A methionine at the very start of the target chain sits against the antibody's light chain, at one side of a site rich in aromatic rings. The target is a bacterial DUF4160 domain-containing protein, and the binder is an antibody Fv. All structures and outcomes here are computed predictions, not assay results.

Target: MPVLCRFYGIVIRMYFQQAEHNPSHIHALYDEEMAAINIRTGEIIEGHLPPKALAMVREWIGIHRNDLLNIWKTQEFRALSPLE

Starting design: VH: DVQLQESGPSLVKPSQTLSLTCSVTGDSRKVLNWSWIRKFPGNRLEYMGFVDFLGGTNYNPSLKSRISITRDTSKNQYYLDLNSVTTEDTATYYCANGEFHYWGQGTLVTVSA VL: DIVLTQSPATLSVTPGNSVSLSCRASQSVSDDVHWYQQKSHESPRLLIKYASILASGIPSRFSGSGSGTDFTLSINSVETEDFGMYFCQQDRSWPPTFGGGTKLEIK

Predicted complex (target, then binder):
């Protein structure tokens, strides 16, 4: 599973996907918890993260939303800058 | 933690469909993606494909016309169907999570006339 | 597909000595290389994720290094329980692929 970014103990990943019917999403891992998060809305699709980690992931998505959507469509995975 | 276990026939005839089940127990919320991997005689490993928590799939192009991976979330079960098998499909088949942290015990499937 | 070439195919070692196992990718896979141990009649066991991160419950005598195309698994002071097969695996490019393995055996 490609890793797009790591910051503050959070790992951001994106699955290899084949279907456009799936909402665009990333996976965030923190302290053995994992959540799938909608790139466009920032809402949790499945799973759970602690509130502070979720807030940081949502902020990071907001900064990189256009790049994330592009990676989702092209499946050309690359690293993005961490949250500062 | 999560436990995965493969089940299905150990012997399949050429041209038939190989069908396997992966049963998942424990904290399944840690597993959002389920994969099938096989190990041929001679220790060669091949990634076959996955099904994700939304029902989306992706398959190894080498198998795309013959493979189907499906799920039944109410049973926490995941299925592999491999059509039109030959003796070259003889292998030990594993289910695993998408990060390969959790593996089933493996099941040997022999394809023989 | 990305080809992972593991060397040597077989490595004979006396317990207590240290070893290094090589995995070379046919193109860059960044740090998306993972290492597995598989003993006879067992399932693969994740040792190292993302080239250098020790998996939970794995002894600290295991370590990993590398990026891009060249990766190394090191075992400091091999123990008798360490003998078996070792595989590298990439999941940067679809489909994920595995190396051909290195057999670690007692000398």
């Amino acid at each position: 599973m490609p890793v797009l970014c790591r910051f503050y103990g959070i790992v951001i990943r994106m699955y290899f996907q084949q279907a456009e019917h799936n909402p665009s999403h990333i996976h965030a891992l923190y302290d053995e918890e994992m959540a799938a998060i909608n790139i466009r809305t920032g809402e949790i699709i499945e799973g759970h993260l602690p509130p502070k980690a979720l807030a940081m992931v949502r902020e990071w998505i907001g900064i990189h939303r256009n790049d994330l959507l592009n990676i989702w469509k092209t499946q050309e995975f690359r690293a993005l800058s961490p949250l500062e | 933690d999560v436990q995965l276990q493969e089940s299905g026939p150990s012997l399949v005839k050429p041209s038939q469909t190989l069908s396997l089940t992966c049963s998942v127990t424990g904290d399944s919320r840690k597993v959002l993606n389920w994969s099938w991997i096989r190990k041929f005689p001679g220790n060669r490993l091949e990634y076959m494909g996955f099904v994700d928590f939304l029902g989306g799939t992706n398959y190894n192009p080498s198998l795309k016309s013959r493979i189907s991976i499906t799920r039944d979330t109410s049973k926490n079960q995941y299925y592999l169907d491999l059509n039109s098998v030959t003796t070259e499909d003889t292998a030990t088949y594993y289910c695993a999570n998408g990060e390969f942290h959790y593996w089933g015990q493996g099941t040997l499937v022999t394809v023989s006339a | 597909d990305i080809v992972l070439t593991q060397s040597p195919a077989t490595l004979s070692v006396t317990p207590g000595n240290s070893v290094s196992l090589s995995c070379r990718a046919s193109q860059s896979v960044s740090d998306d290389v993972h290492w597995y141990q598989q003993k006879s009649h067992e399932s693969p066991r994740l040792l190292i994720k993302y080239a250098s991160i020790l998996a939970s419950g794995i002894p600290s005598r295991f370590s990993g290094s590398g990026s891009g195309t060249d990766f190394t698994l090191s075992i400091n002071s091999v123990e008798t329980e360490d003998f078996g097969m070792y595989f590298c695996q990439q999941d940067r490019s679809w489909p994920p692929t595995f190396g051909g393995g290195t057999k670690l055996e007692i000398k």

Numbering is sequential along each chain. Antibody residues are marked heavy or light, and all others belong to the target. The starting design is the first working design.

## Candidate 1: heavy CDR3

What's the likely effect of E to P at heavy position 99?

Result: Likely no real change in binding, so the working design stays. The glutamate's salt bridge with R13 gives way to proline contact with M34, and light Y50 loses its hydrogen bond to M1. The salt bridge seems dispensable here.

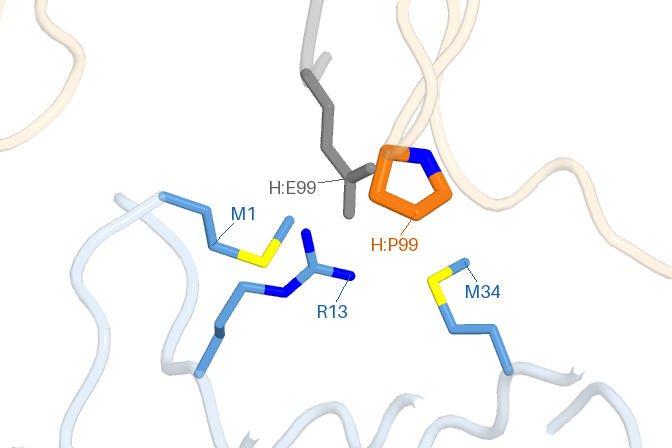
E to P at heavy 99, with the old side chain gray, the new one orange, and target M1, R13 and M34 blue. Dashes in these pictures mark polar contacts in a single prediction; a bond that most other predictions lack is treated as absent in the text.

## Candidate 2: light CDR3

Tighter or looser binding after R to P at light position 92?

Result: Looser, by prediction. Arginine lies against F77 and hydrogen-bonds to its backbone. The proline version cannot be placed reliably, so distortion of the loop by its rigid ring is only a guess.

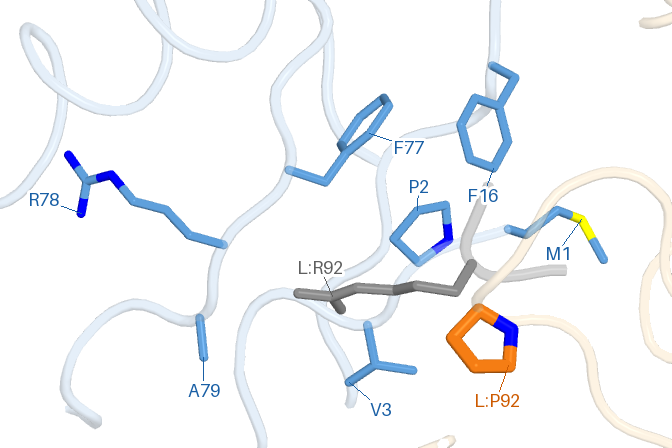
R to P at light 92, near P2, F77 and R78.

## Candidate 3: both chains

Would the antibody bind better or worse after F to H at heavy position 53, T to R at heavy 57, and W to L at light 94?

Result: Worse, the prediction suggests. Beforehand, heavy F53 nestles among H25, H27, A36, I45 and E46, heavy T57 hydrogen-bonds through its backbone to Q18, and light W94 meets F16. Hydrophobic packing may suffer, but the new arrangement is uncertain.

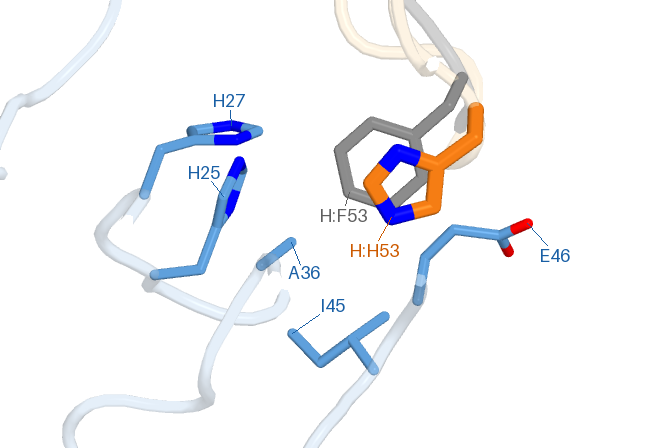
F to H at heavy 53, near H25, H27 and I45.

## Candidate 4: around Y15

What are N to H at heavy position 33 and P to Q at light 96 likely to do to binding?

Result: Likely enhance it, and both enter the working design. Histidine keeps the asparagine's contact with Y15, now ring against ring. Glutamine hydrogen-bonds to Y15, where proline only grazed F16. Either substitution could be responsible.

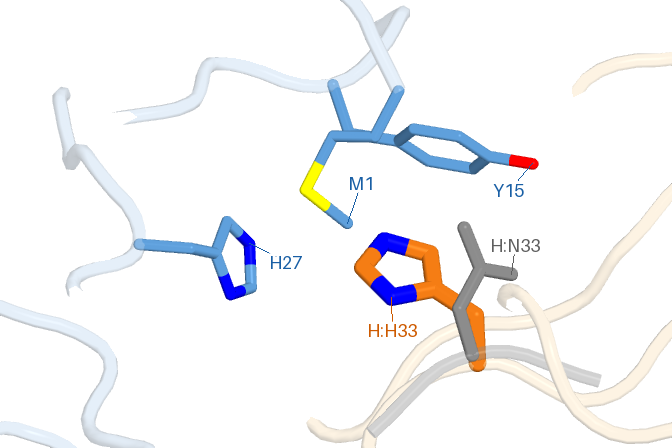
N to H at heavy 33, near M1, Y15 and H27.

## Candidate 5: heavy CDR2 and light CDR1

Would D to S at heavy position 52, L to I at heavy 54, and D to P at light 31 strengthen the grip?

Result: No, the predicted grip weakens. Heavy S52 gains a hydrogen bond to Q18, and heavy 54 shifts from P23 to N22. Losses apparently outweigh this: light 31 gives up its salt bridge with R6, heavy F53 leaves H25, and light Q96 no longer bonds to Y15.

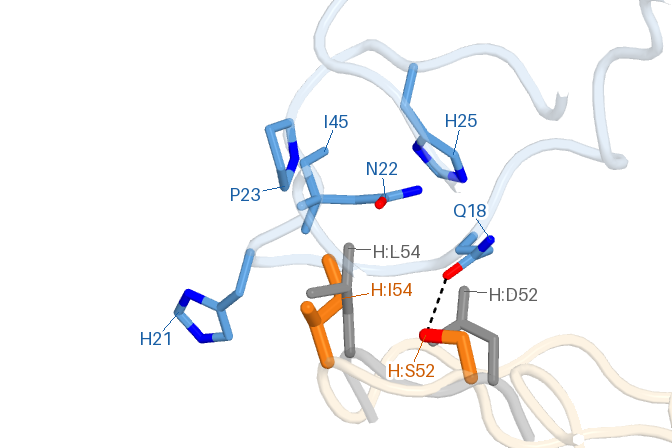
L to I at heavy 54 and D to S at heavy 52, near Q18, N22 and P23.

## Candidate 6: a tyrosine in light CDR3

What's the likely effect of R to Y at light position 92?

Result: Likely a loss in binding. In the current working design, arginine touches P2 and hydrogen-bonds to the V3 backbone. Tyrosine bonds to the F77 backbone instead, perhaps a poor exchange for holding the target's N-terminus.

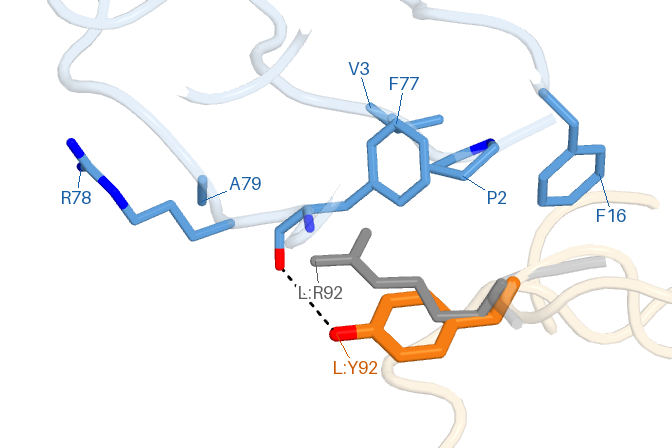
R to Y at light 92, near P2, V3 and F77.

## Candidate 7: neighbouring valines

Tighter or looser binding after D to V at light position 91 and R to V at light 92?

Result: Far looser, as modelled. Light D91 and light R92 hydrogen-bond to the backbone at M1 and V3, which valine side chains cannot do. That is a plausible cause, though no dependable structure emerges to check it.

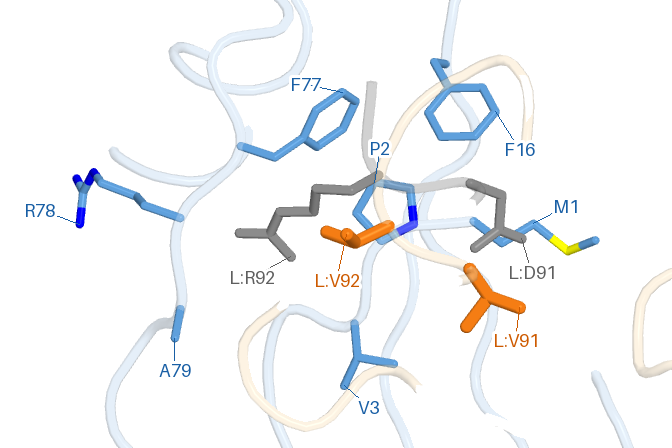
D to V at light 91 and R to V at light 92, near M1, P2 and V3.

## Candidate 8: two rings and an acid

Would binding be better or worse after F to P at heavy position 50, F to I at heavy 53, and D to T at light 32?

Result: Much worse, by prediction. The substitutions remove the heavy F50 ring from Y15, the heavy F53 ring from the patch around I45, and an aspartate bonded to the V3 backbone. The resulting geometry is unclear, and no single change can be blamed.

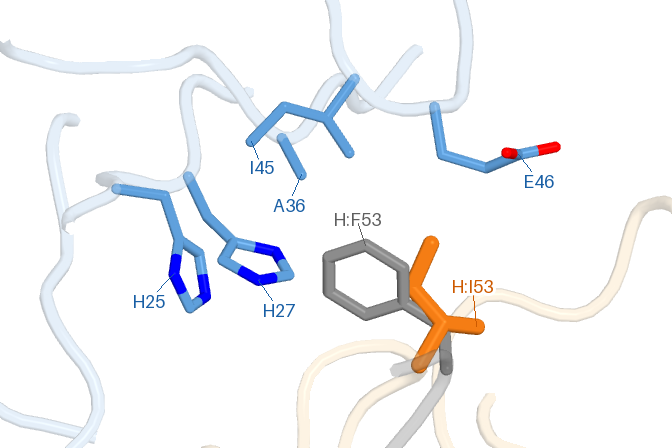
F to I at heavy 53, near H25, A36 and I45.

## Candidate 9: heavy CDR1

What's L to Y at heavy position 32 likely to do to binding?

Result: Likely enhance it, and the working design adopts it. Tyrosine keeps the leucine's contacts with H27, M34 and E46, reaches A36, and hydrogen-bonds to the backbones of M34 and E46. These strands seem to suit a ring with a polar tip.

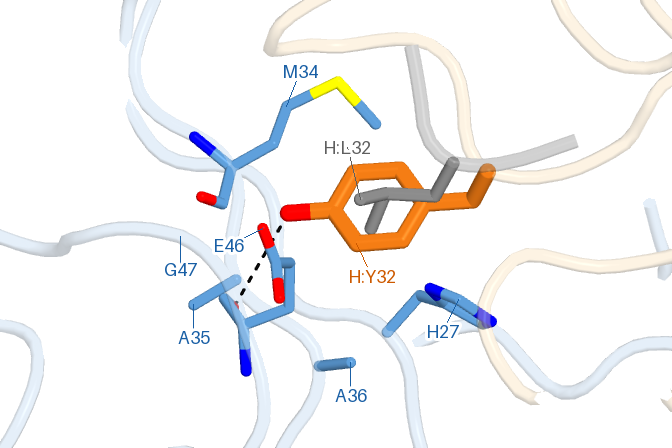
L to Y at heavy 32, near H27, M34, A36 and E46.

## Candidate 10: both CDR3 loops

Would F to Q at heavy position 100, R to W at light 92, and Q back to P at light 96 strengthen the grip?

Result: Yes, predicted binding strengthens, and all three carry forward. Arginine, by now bonded to the F77 backbone again, yields to a broad ring spanning P2, F77 and R78. Light 96 keeps touching F16 and loses its Y15 hydrogen bond, while heavy Y47 gains one. Heavy 100 has no lasting contact either way. Tryptophan is a tempting explanation, but it is not tested alone.

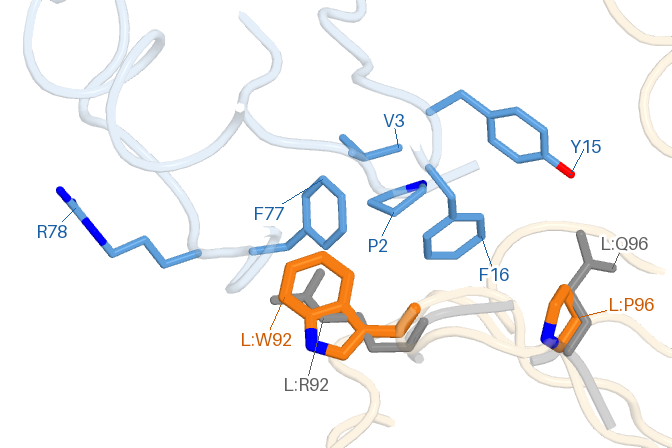
R to W at light 92 and Q to P at light 96, near P2, Y15, F16 and F77.

## Candidate 11: heavy CDR2 and CDR3

What's the likely effect of L to F at heavy position 54, G to S at heavy 56, and E to I at heavy 99?

Result: Likely a large loss in binding. Phenylalanine extends beyond P23 to N22, H25 and I45, serine hydrogen-bonds to N22, and heavy 99 still touches M1. However, heavy K30 leaves M34, and heavy Y32 settles against it, losing A36 and its bond to E46. The added bulk may displace heavy CDR1.

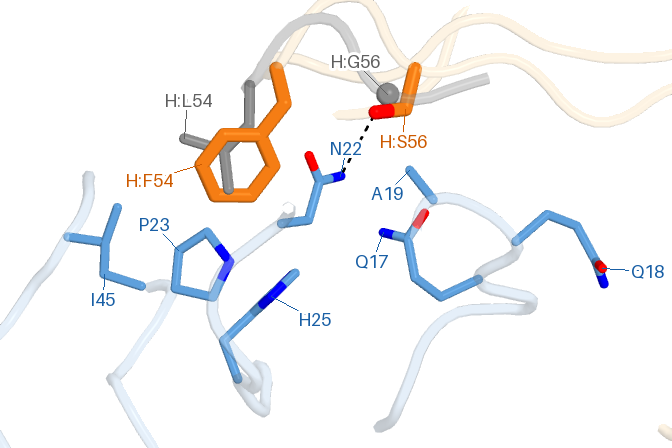
L to F at heavy 54 and G to S at heavy 56, near N22, P23, H25 and I45.

## Candidate 12: exchanging rings

Tighter or looser binding after Y to H at heavy position 32 and F to Y at heavy 50?

Result: Much looser, as computed. Histidine touches H27 and M34 but lacks the tyrosine's backbone bonds, perhaps for want of reach. Heavy 50 trades packing against Y15 and F16 for a bond to the F16 backbone. Heavy K30, heavy Y47 and heavy F53 also lose interactions.

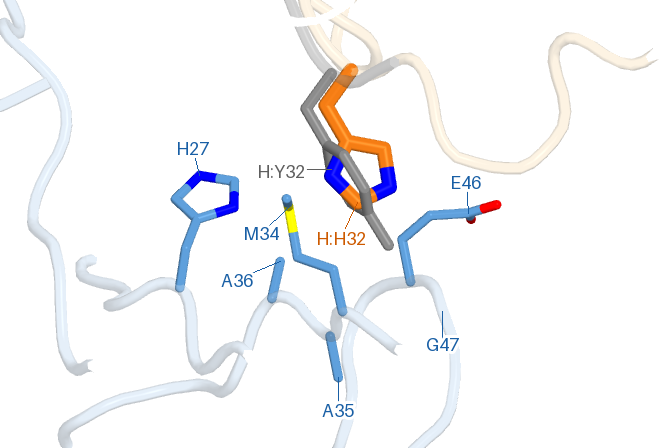
Y to H at heavy 32, near H27, M34 and E46.

## Candidate 13: light CDR1 and CDR3

Would binding be better or worse after D to G at light position 32, D to H at light 91, and W to R at light 92?

Result: Worse is the expectation. Glycine gives up only glancing contacts. Histidine keeps the M1 bond and adds one to Y15. Arginine holds F77 but not P2 or R78, and light P96 leaves F16, so lost packing may be the cost.

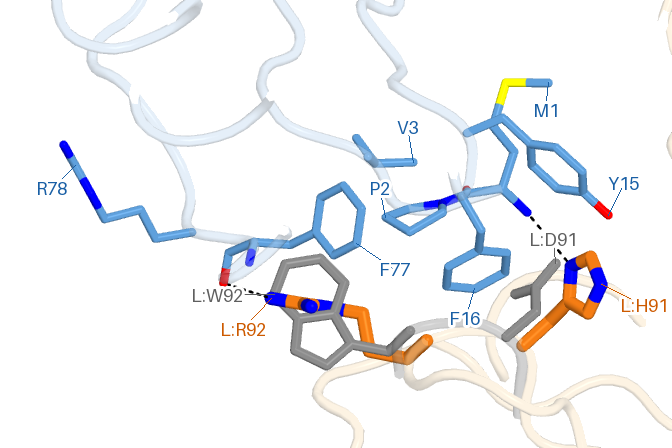
W to R at light 92 and D to H at light 91, near M1, P2, Y15 and F77.

## Candidate 14: an aromatic on each chain

What are F to W at heavy position 53 and Y to F at light 50 likely to do to binding?

Result: Likely diminish it sharply. Tryptophan touches the same residues as phenylalanine did. Without its hydroxyl, light 50 keeps V3 but loses hydrogen bonds to M1 and R13. Heavy Y47 and heavy F50 also disengage from Y15. The missing hydroxyl, the larger ring or both could be responsible.

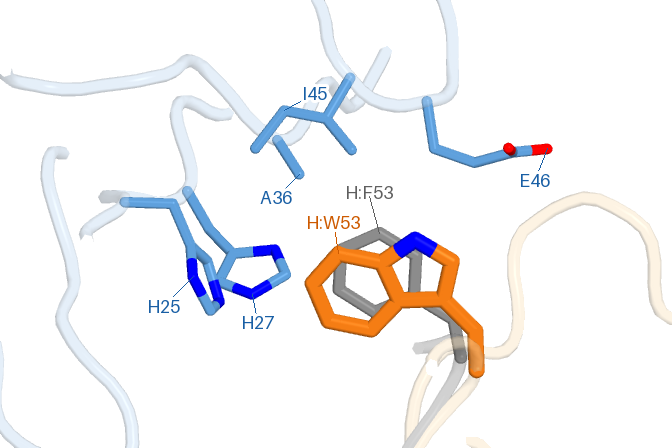
F to W at heavy 53, near H25, H27 and I45.

## Candidate 15: three loops

Would Y to L at heavy position 32, D to Q at light 32, and W to R at light 92 strengthen the grip?

Result: No, the predicted grip is far weaker. Glutamine bonds to the M1 and V3 backbones, and heavy L32 and heavy H33 bond to Y15. These gains apparently cannot replace the tyrosine's backbone bonds and the tryptophan's packing, where arginine only brushes the surface. Heavy K30 and heavy Y47 lose their holds too.

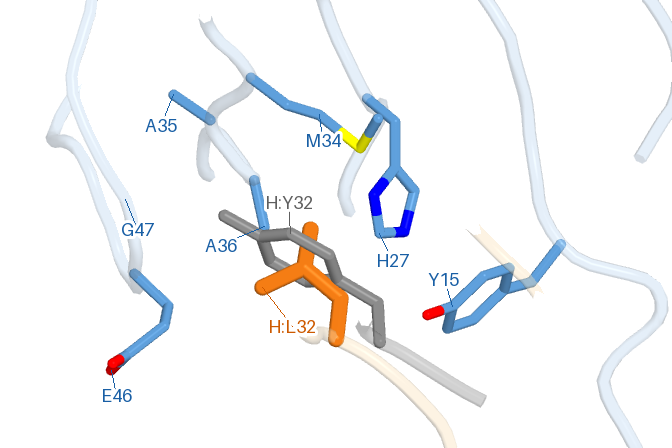
Y to L at heavy 32, near Y15, H27, M34 and E46.

## What this target wants

Candidate 10 is the best design overall, with far better predicted binding than the start and a confidently modelled interface. It carries N to H at heavy 33, L to Y at heavy 32, F to Q at heavy 100, and R to W at light 92.

Final design: VH: DVQLQESGPSLVKPSQTLSLTCSVTGDSRKVYHWSWIRKFPGNRLEYMGFVDFLGGTNYNPSLKSRISITRDTSKNQYYLDLNSVTTEDTATYYCANGEQHYWGQGTLVTVSA VL: DIVLTQSPATLSVTPGNSVSLSCRASQSVSDDVHWYQQKSHESPRLLIKYASILASGIPSRFSGSGSGTDFTLSINSVETEDFGMYFCQQDWSWPPTFGGGTKLEIK

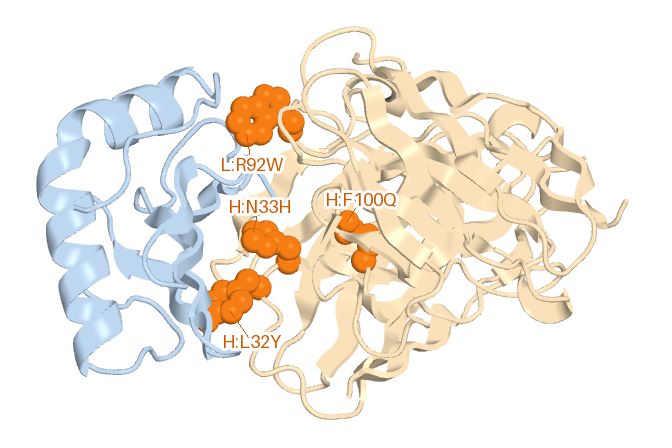
The final complex, with the target pale blue, the antibody pale orange, and side chains that differ from the start as orange spheres.

The predictions favor aromatic packing combined with hydrogen bonds to the target's backbone. The clearest case is tyrosine at heavy 32, which helps as a lone substitution and bonds to M34 and E46. Beside it, heavy F53 covers the patch around I45, while heavy H33, heavy Y47, heavy F50 and light W94 surround Y15 and F16.

On the light chain, they favor tryptophan at 92 across P2, F77 and R78, polar groups at 50 and 91 for the M1 backbone, and an acid at 31 for R6. These preferences come from combined substitutions and are less certain.

They disfavor proline or tyrosine at light 92, shorter side chains at heavy 32, and every tested combination that replaces heavy F53 or heavy L54. New contacts seem to count for little when they unsettle the ones already carrying the interface.